Client: The target is a DUF3805 domain-containing protein from Gammaproteobacteria.

Target sequence: MQMLETDWWTIELPPEWEAEQDDEVVVIEDEDGVSCIEISSLVREDGVVSDADLAGFSLDLREEGHTSRPVSVGAWRGELFVHDDAEHHWREWFLRQGGHFVYIAYHCLLEHKHMDDAAVDEILATLEPRNAA

Starting minibinder: QDEAESRRRYRLYLFRLFELIQELLEELDGDLTKAEMIEIAEQYIDELEDLAEEAGLDIVMYFDDGSLYLQLNKNFIYVFKAQ

Folding the sequences together gives this model.
């Protein structure tokens, strides 16, 4: 495991997973290019991220007819949407911890569905906010 | 993928839109007259419209009965209640 650190959070990656930072998004892929994790985050100044905030951000998924379930991922709490489109399997997390808000999108081709679920869950369980109150 | 990139872009601009809406609601917190609330909201509308356009959304903002309504289109309605 090696630690990747951003201004807002840290995560631990196994050696076969590589990260690339694209200004506002961190893209994490396994070495075979089978699975992709994308992490975006925000911090509210002087505020707390609410469940209403999470619901607003996931509006498109709900209007497409997808449903969520409540989840906890390490220190984070929020909602998870799991759905497929014509080409990909998606797992999308909308998470909060104090003033931190993270959006995590996992996707893979449908033929690889569930192959990396345990590895992805283990990686995301190491996600920690920085400077959280 | 073009669809994955399109979804990522939509999320990014929607995320920025929510951040700006939260800033607006924080400025509307407290003992403000309706006229003061409208004046504050008018300072945000241009940037809200710009972000909504980037997300491919139409946005309408109005006050009704003490609540701020933000409507992205007739099928996508966000309600943020002013205190």
């Amino acid at each position: 495991m090696q630690m990747l650190e951003t201004d807002w959070w840290t995560i631990e990656l196994p050696p076969e997973w590589e990260a690339e930072q694209d200004d506002e998004v961190v893209v994490i892929e396994d070495e075979d290019g089978v699975s992709c994790i994308e992490i975006s985050s925000l911090v509210r100044e002087d505020g707390v991220v609410s469940d209403a905030d999470l619901a607003g951000f996931s509006l498109d998924l709900r209007e497409e007819g997808h449903t969520s379930r409540p989840v906890s991922v390490g220190a984070w709490r929020g909602e998870l949407f799991v759905h497929d489109d014509a080409e990909h399997h998606w797992r999308e997390w909308f998470l909060r911890q104090g003033g931190h808000f993270v959006y995590i999108a996992y996707h893979c081709l449908l033929e690889h569905k569930h192959m990396d679920d345990a590895a992805v869950d283990e990686i995301l369980a190491t996600l920690e906010p920085r400077n959280a109150a | 993928q073009d669809e994955a990139e399109s979804r990522r872009r939509y999320r990014l601009y929607l995320f920025r839109l929510f951040e700006l809406i939260q800033e607006l609601l924080e400025e509307l917190d407290g003992d403000l007259t309706k006229a003061e609330m409208i004046e504050i909201a008018e300072q945000y509308i241009d940037e809200l419209e710009d972000l909504a356009e980037e997300a491919g959304l139409d946005i309408v903002m109005y006050f009704d009965d003490g609540s701020l309504y933000l409507q992205l289109n007739k099928n996508f309605i966000y309600v943020f209640k002013a205190q």

Consultant: Every structure and every effect on binding discussed here is a computed prediction, not a measurement.

Client: Does F15Y push the binder's affinity up or down?

Consultant: Down, the prediction says. The binder's Phe15, on its first helix, rests against the target's Ser41 and Phe101. With tyrosine there is no reliable docked arrangement, so I can only infer that the added hydroxyl is hard to accommodate.

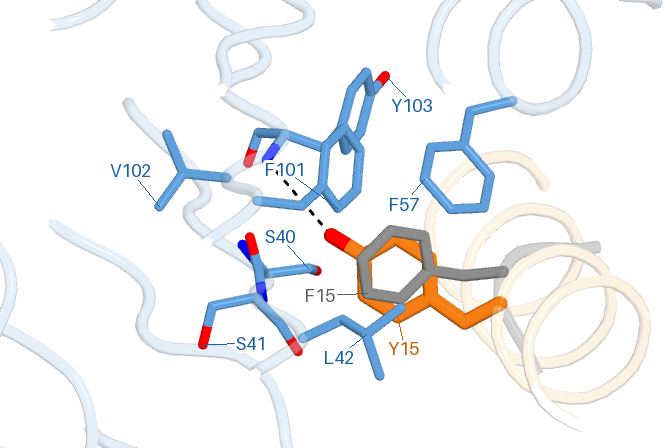
F15Y beside the target's Ser41, Leu42 and Phe101, with the old side chain gray, the new one orange and target residues blue. In every panel, a dashed line is a polar contact in that particular model; the description keeps to bonds found in a majority of the models.

Client: What is the net effect of L14K with F15M?

Consultant: A predicted net loss. The binder's Leu14 only grazes the target's Phe57, while its Phe15 meets Ser41 and Phe101. This mutant puts a charge and a flexible chain beside those target rings and no longer docks convincingly. Either change could be responsible.

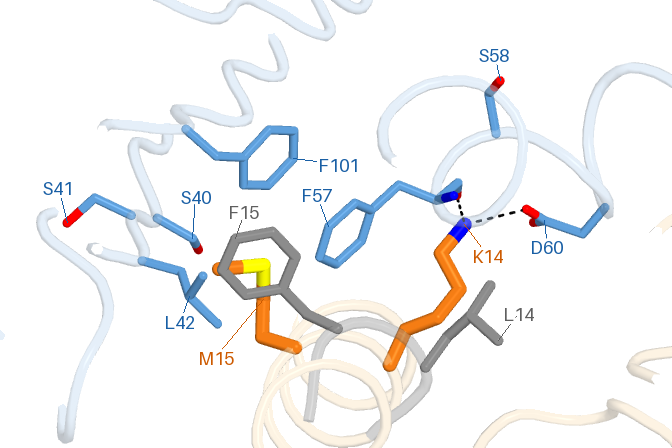
L14K and F15M near the target's Ser41, Phe57 and Phe101.

Client: Does F15W strengthen binding?

Consultant: No, predicted binding gets weaker, and again the placement is uncertain. Tryptophan is aromatic but bulkier, so the space by the target's Ser41 and Phe101 may not take anything larger than phenylalanine. The starting design remains the parent sequence.

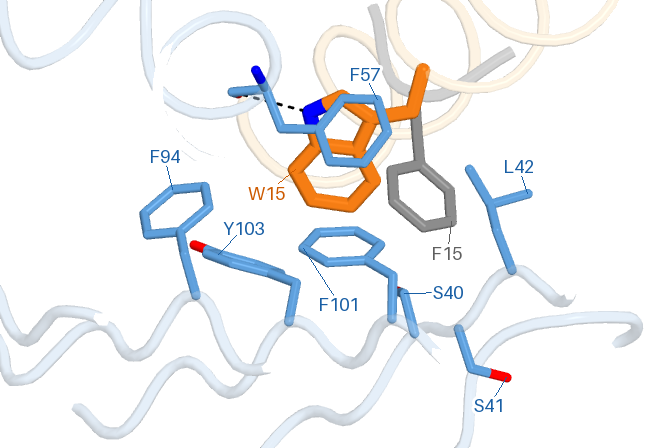
F15W among the target's Ser41, Phe57, Phe101 and Tyr103.

Client: Should I worry that Q22F might wreck binding?

Consultant: No, it is predicted to enhance it greatly. The binder's Gln22, further along the first helix, hardly reaches the target's Arg44. Phenylalanine settles against Leu42, Arg44, Asp53 and Phe57, probably covering greasy surface that polar glutamine leaves unused. The binder's third strand also engages, with Phe76 touching the target's Ala52 and Tyr78 hydrogen bonding to its Asp53. This becomes the parent sequence.

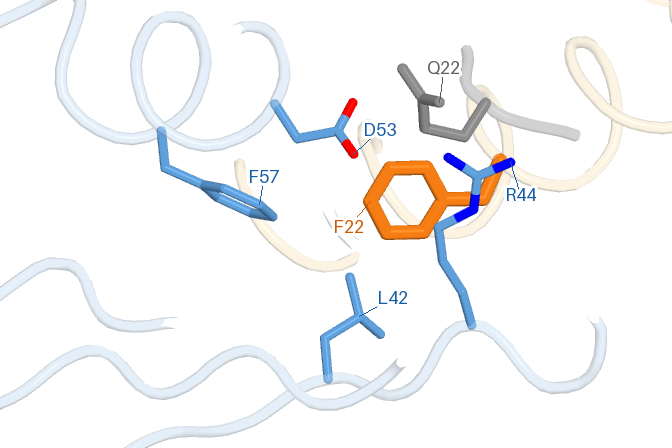
Q22F with the target's Leu42, Arg44, Asp53 and Phe57.

Client: Is R11W with Y78K likely to hurt the interaction?

Consultant: Yes, it is predicted to hurt it badly. The binder's Arg11 forms salt bridges with the target's Asp60 and Glu92, hydrogen bonds to Tyr103 and the Phe57 backbone, and lies against Phe94 and Tyr103. Tryptophan keeps aromatic contacts and the Tyr103 bond, but cannot pair with the acids. The binder's Lys78 replaces a hydrogen bond to the target's Asp53 with a salt bridge. I suspect the loss of Arg11's charge, though this mutant doesn't isolate it.

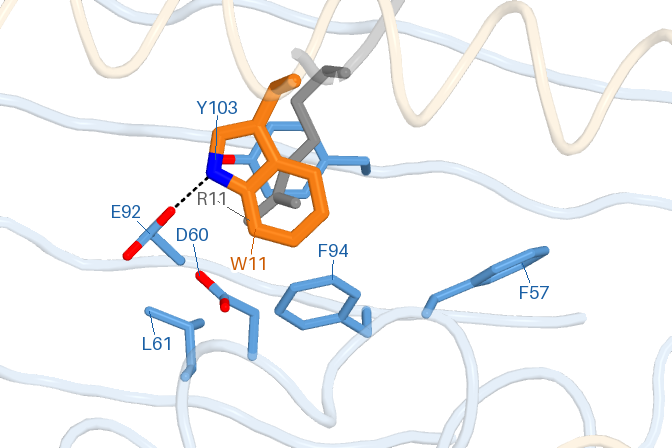
R11W with the target's Phe57, Asp60, Glu92, Phe94 and Tyr103.

Client: Would you expect R8Y to bind less well than the parent sequence?

Consultant: Yes, the prediction is for weaker binding. The binder's Arg8, on the first helix, forms a salt bridge with the target's Asp22. Tyrosine leans on the target's Val25 instead, and that nonpolar contact apparently doesn't repay the lost charge pair.

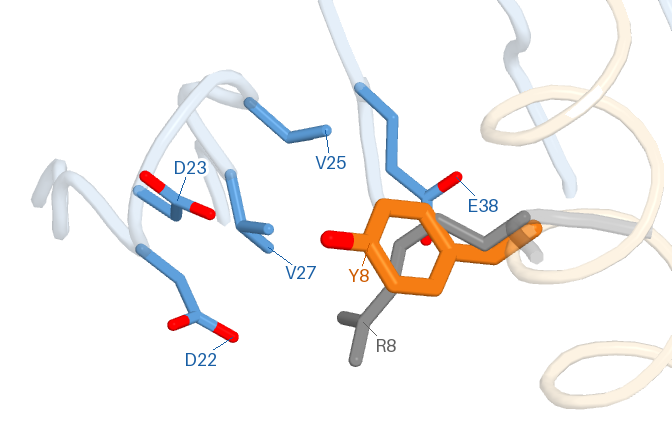
R8Y near the target's Asp22, Val25 and Glu38.

Client: Which way does R8A with R16L move affinity?

Consultant: Sharply down in the prediction, and the binder shifts on the target. Its Ala8 gives up the Asp22 salt bridge and sits close against the target's Val25, Glu38, Ile39, Ser40 and Tyr103. Its position 16 goes from brushing the target's Glu24 to contacting Leu42. The binder's Arg9 takes over pairing with Asp22, but its Arg11 loses the hydrogen bond to Tyr103. Removing positive charge may unsettle the helix on this acidic surface, though neither change can be singled out.

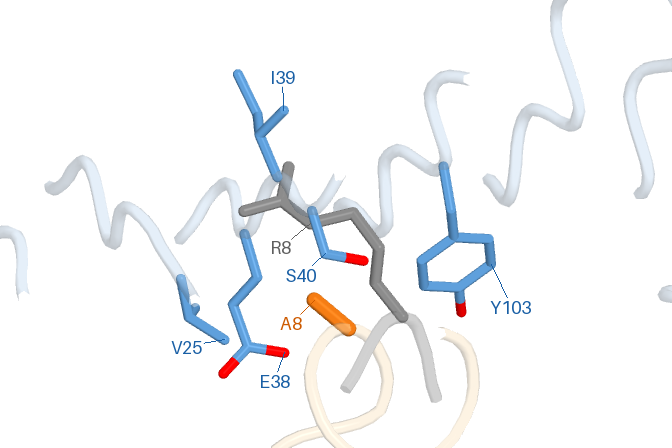
R8A, with the old binder laid onto the new pose, near the target's Val25, Glu38, Ser40 and Tyr103.

Client: What does E26A do to binding overall?

Consultant: It gives a predicted net gain. The binder's position 26, on the first helix, touches the target's Asp46 both before and after. Alanine plausibly helps by removing a negative charge beside that acid, and it also suits a helix. E26A joins the parent sequence.

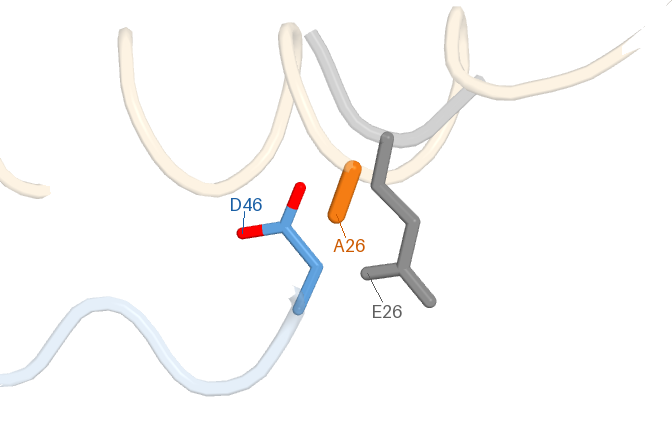
E26A beside the target's Asp46.

Client: Does L14T make binding stronger?

Consultant: No, predicted binding stays about the same. The binder's Leu14 now rests on the target's Phe57, which the shorter threonine scarcely reaches. That contact seems to contribute little. The parent sequence keeps leucine.

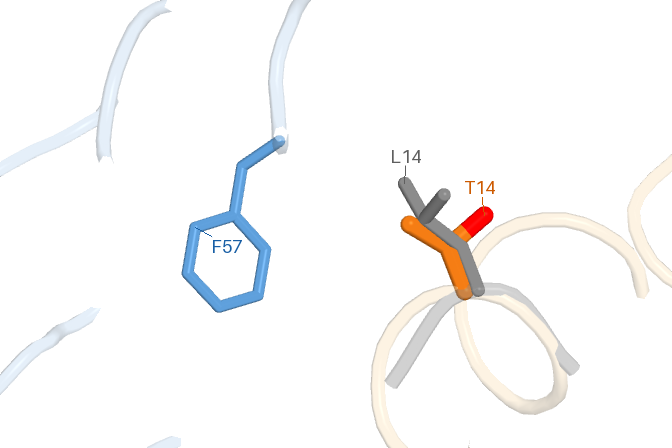
L14T beside the target's Phe57.

Client: Is there reason to worry about L25Y?

Consultant: Yes, binding is predicted to worsen. The binder's Leu25, on the first helix, skims the target's Arg44, Asp46 and Asp53. Tyrosine lies against Arg44, but the binder's Ala4 leaves the target's His107, its Arg11 loses the Phe57 backbone bond, and its Asn73 no longer rests on Glu63. Perhaps the large ring nudges the binder out of place.

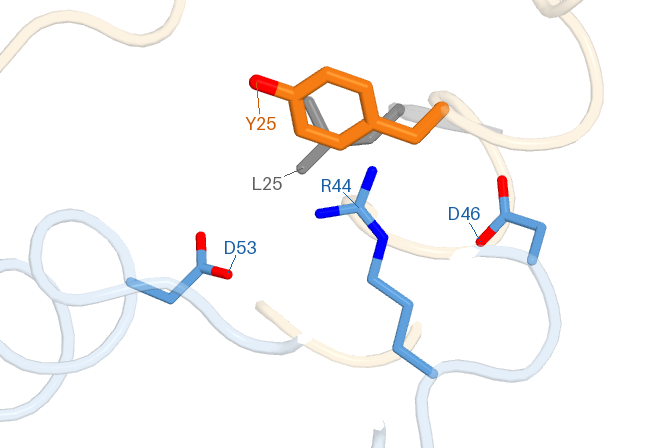
L25Y with the target's Arg44, Asp46 and Asp53.

Client: Could R8K with L57H harm the interaction?

Consultant: Yes, the prediction is for serious harm. The binder's Lys8 keeps the charge but loses the salt bridge to the target's Asp22 and finds no stable partner. In a binder loop, His57 sits more firmly against the target's Leu59 than leucine does and hydrogen bonds to Asp60. Meanwhile, the binder's Tyr10 comes off Asp60 and its Arg11 loses the Phe57 backbone bond. Arginine's reach may matter at position 8, but the histidine could share the blame.

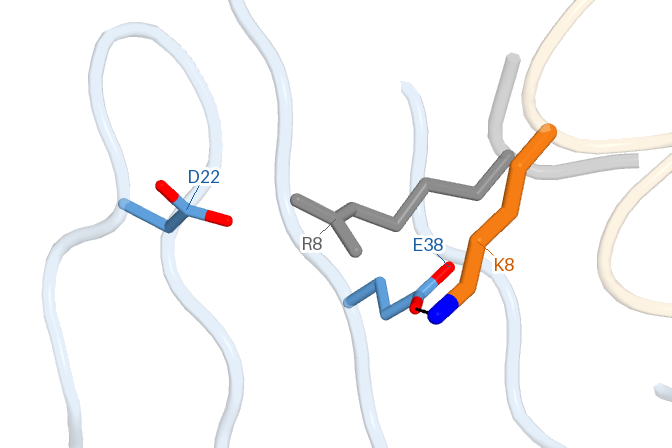
R8K near the target's Asp22 and Glu38.

Client: Would you expect R11K to bind less well than the parent sequence?

Consultant: Yes, weaker binding is predicted. The binder's Lys11 keeps the salt bridge to the target's Asp60, the Phe57 backbone bond and the contact with Phe94 and Tyr103. It loses the Glu92 salt bridge and the Tyr103 hydrogen bond. Charge alone seems insufficient here, since arginine's broad, forked tip can serve several partners at once.

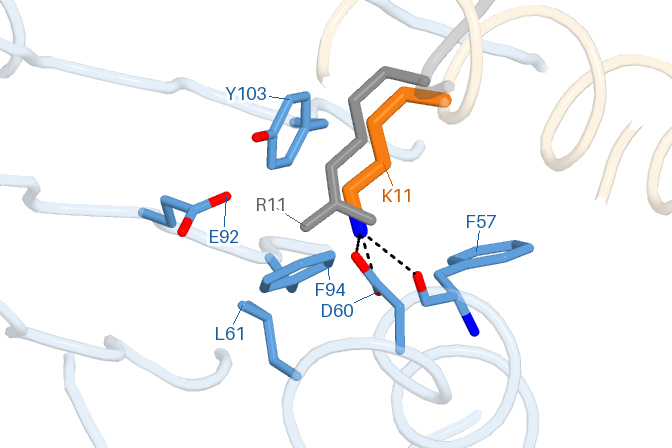
R11K with the target's Asp60, Glu92, Phe94 and Tyr103.

Client: Do Y10F and L25E together raise or lower affinity?

Consultant: They raise the predicted affinity. The binder's Phe10 lies against the target's Asp60 just as tyrosine does, while its Glu25 turns a glancing contact into a salt bridge with the target's Arg44. Its Leu72 also reaches the target's Leu59, although its Phe15 loses touch with Ser41 and Leu42. The new charge pair is an attractive explanation, but neither change is tested alone. Both enter the parent sequence.

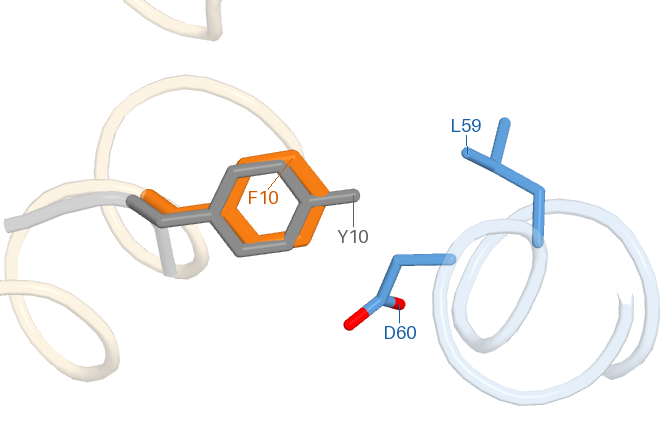
Y10F beside the target's Leu59 and Asp60.

Client: What is the net result of adding A4P and Q71R?

Consultant: A net gain in predicted binding. The binder's Ala4 touches the target's Trp90 and His107, and proline adds His88. Its ring can nestle against aromatic side chains, and proline is often tolerated near the start of a helix. Position 71, on the binder's second strand, has no lasting target contact with either residue, though nearby Asn73 gains contact with the target's Leu59 and a hydrogen bond to its backbone. The credit can't be divided, and both changes are carried forward.

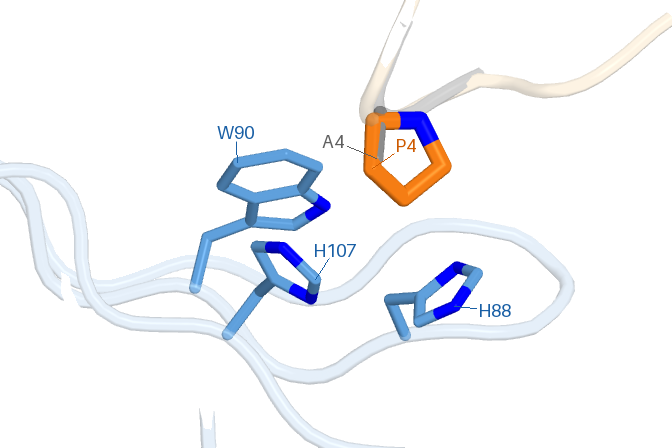
A4P with the target's His88, Trp90 and His107.

Client: Does F76W tighten binding?

Consultant: No, it is predicted to loosen it. The binder's Phe76 lies across Ala55, Gly56 and Leu59 on a target helix. Tryptophan keeps only Ala55, and the binder's Asn73 loses its hold on Leu59. The larger ring probably fits this shallow surface less well.

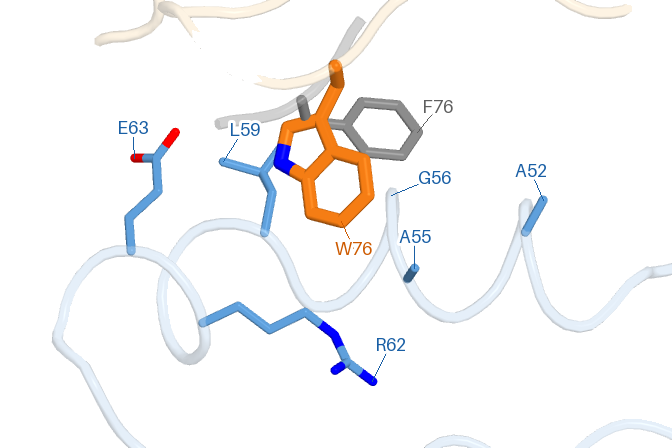
F76W against the target's Ala55, Gly56 and Leu59.

Client: Should I be concerned about E3L?

Consultant: No, it seems to leave predicted binding alone. The binder's Glu3, at the start of the first helix, sits near the target's like-charged Asp85. Leucine removes that pairing but makes no consistent contact of its own, so any repulsion is probably mild. The change isn't kept.

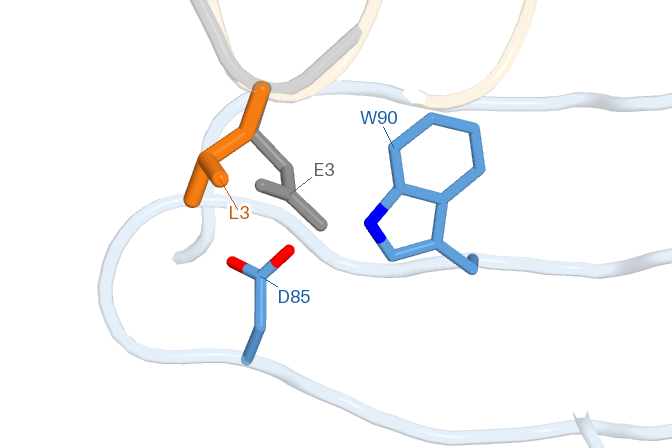
E3L near the target's Asp85 and Trp90.

Client: Is F15L likely to hurt the interaction?

Consultant: No, the predicted interaction stays about the same. The binder's Phe15 now touches the target's Ser40, Phe57, Phe101 and Tyr103. Leucine keeps Phe57 and Phe101 and picks up Leu42, although the binder's Arg11 loses its Tyr103 hydrogen bond. In this parent sequence, a compact hydrophobic residue seems sufficient without being aromatic. Phe15 stays.

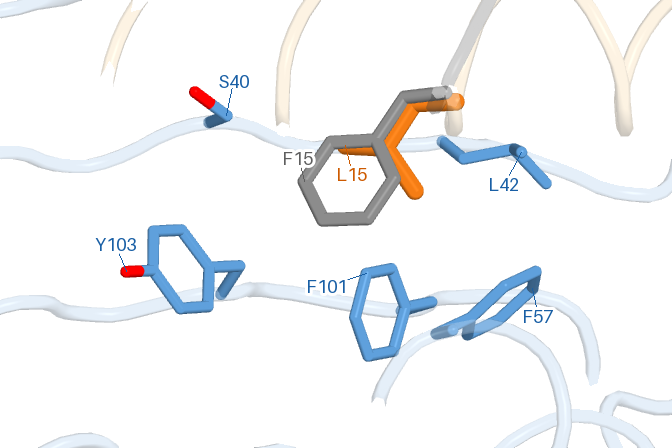
F15L with the target's Leu42, Phe57, Phe101 and Tyr103.

Client: Would you expect E3Y to bind less well than the parent sequence?

Consultant: No, comparable binding is expected. The binder's Tyr3 removes the like charge near the target's Asp85 and rests against Asp85 and Trp90. Those contacts bring no clear benefit, suggesting that this position matters little. Glu3 remains.

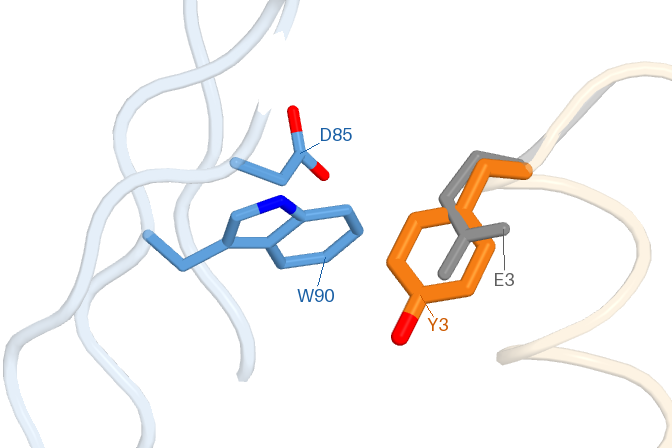
E3Y beside the target's Asp85 and Trp90.

Client: Does R11W with F18Q send affinity up or down?

Consultant: Far down, by prediction. The binder's Arg11 pairs with the target's Asp60 and Glu92, and its Phe18 covers Gly56 and Phe57. The mutant removes that charge and swaps a hydrophobic ring for a polar amide, and it has no dependable docked position. Both changes could contribute, so the parent sequence stands.

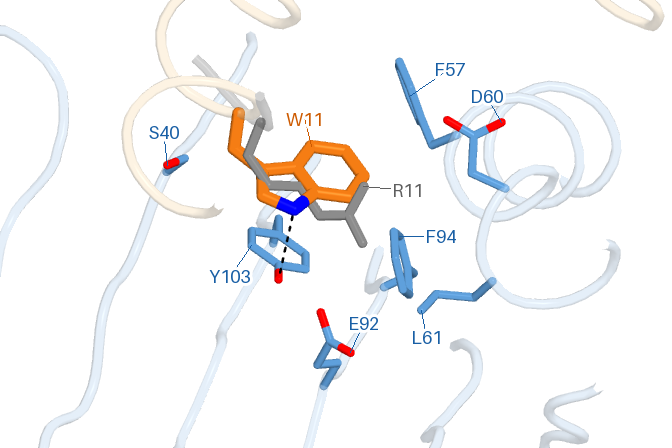
R11W among the target's Phe57, Asp60, Glu92, Phe94 and Tyr103.

Client: Which design comes out best overall?

Consultant: The one carrying A4P, Y10F, Q22F, L25E, E26A and Q71R. It is predicted to bind far better than the start, with a confidently modelled interface.

Final sequence: QDEPESRRRFRLYLFRLFELIFELEAELDGDLTKAEMIEIAEQYIDELEDLAEEAGLDIVMYFDDGSLYLRLNKNFIYVFKAQ

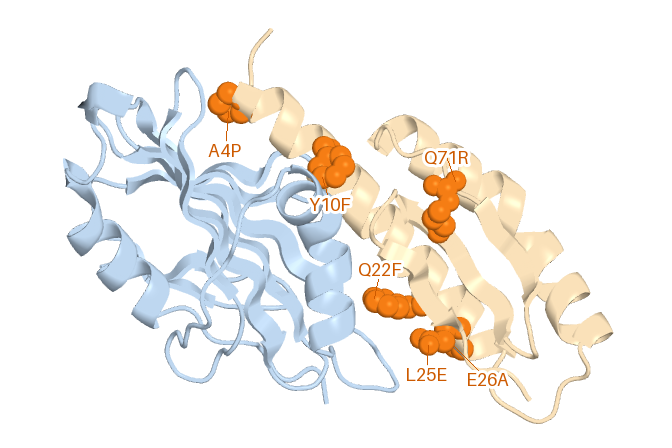
The final complex, with the target pale blue, the binder pale orange and side chains that differ from the start as orange spheres.

Client: What does this target want from a binder?

Consultant: The predictions favor a helix that combines well-placed charges with a hydrophobic stripe. They favor arginine at binder position 11, spanning the target's Asp60 and Glu92, and at position 8, reaching its Asp22 and Glu38. The stripe runs through the binder's Phe15, Phe18 and Phe22, around the target's Phe57. Phe22 brings the largest predicted gain, and leucine can stand in at 15. Alongside, the binder's Phe76 and Asn73 hold the target helix around Leu59.

Near the target's Arg44 and Asp46, the predictions favor alanine at binder position 26 and, less certainly, glutamate at 25. Pro4, against the target's His88, Trp90 and His107, is likewise supported only as part of a pair. Binder position 3 is permissive, and 14 accepts threonine.

They argue against replacing Arg8 or Arg11, even with lysine, and against oversized rings in the binder: tyrosine or tryptophan at 15, tyrosine at 25 and tryptophan at 76.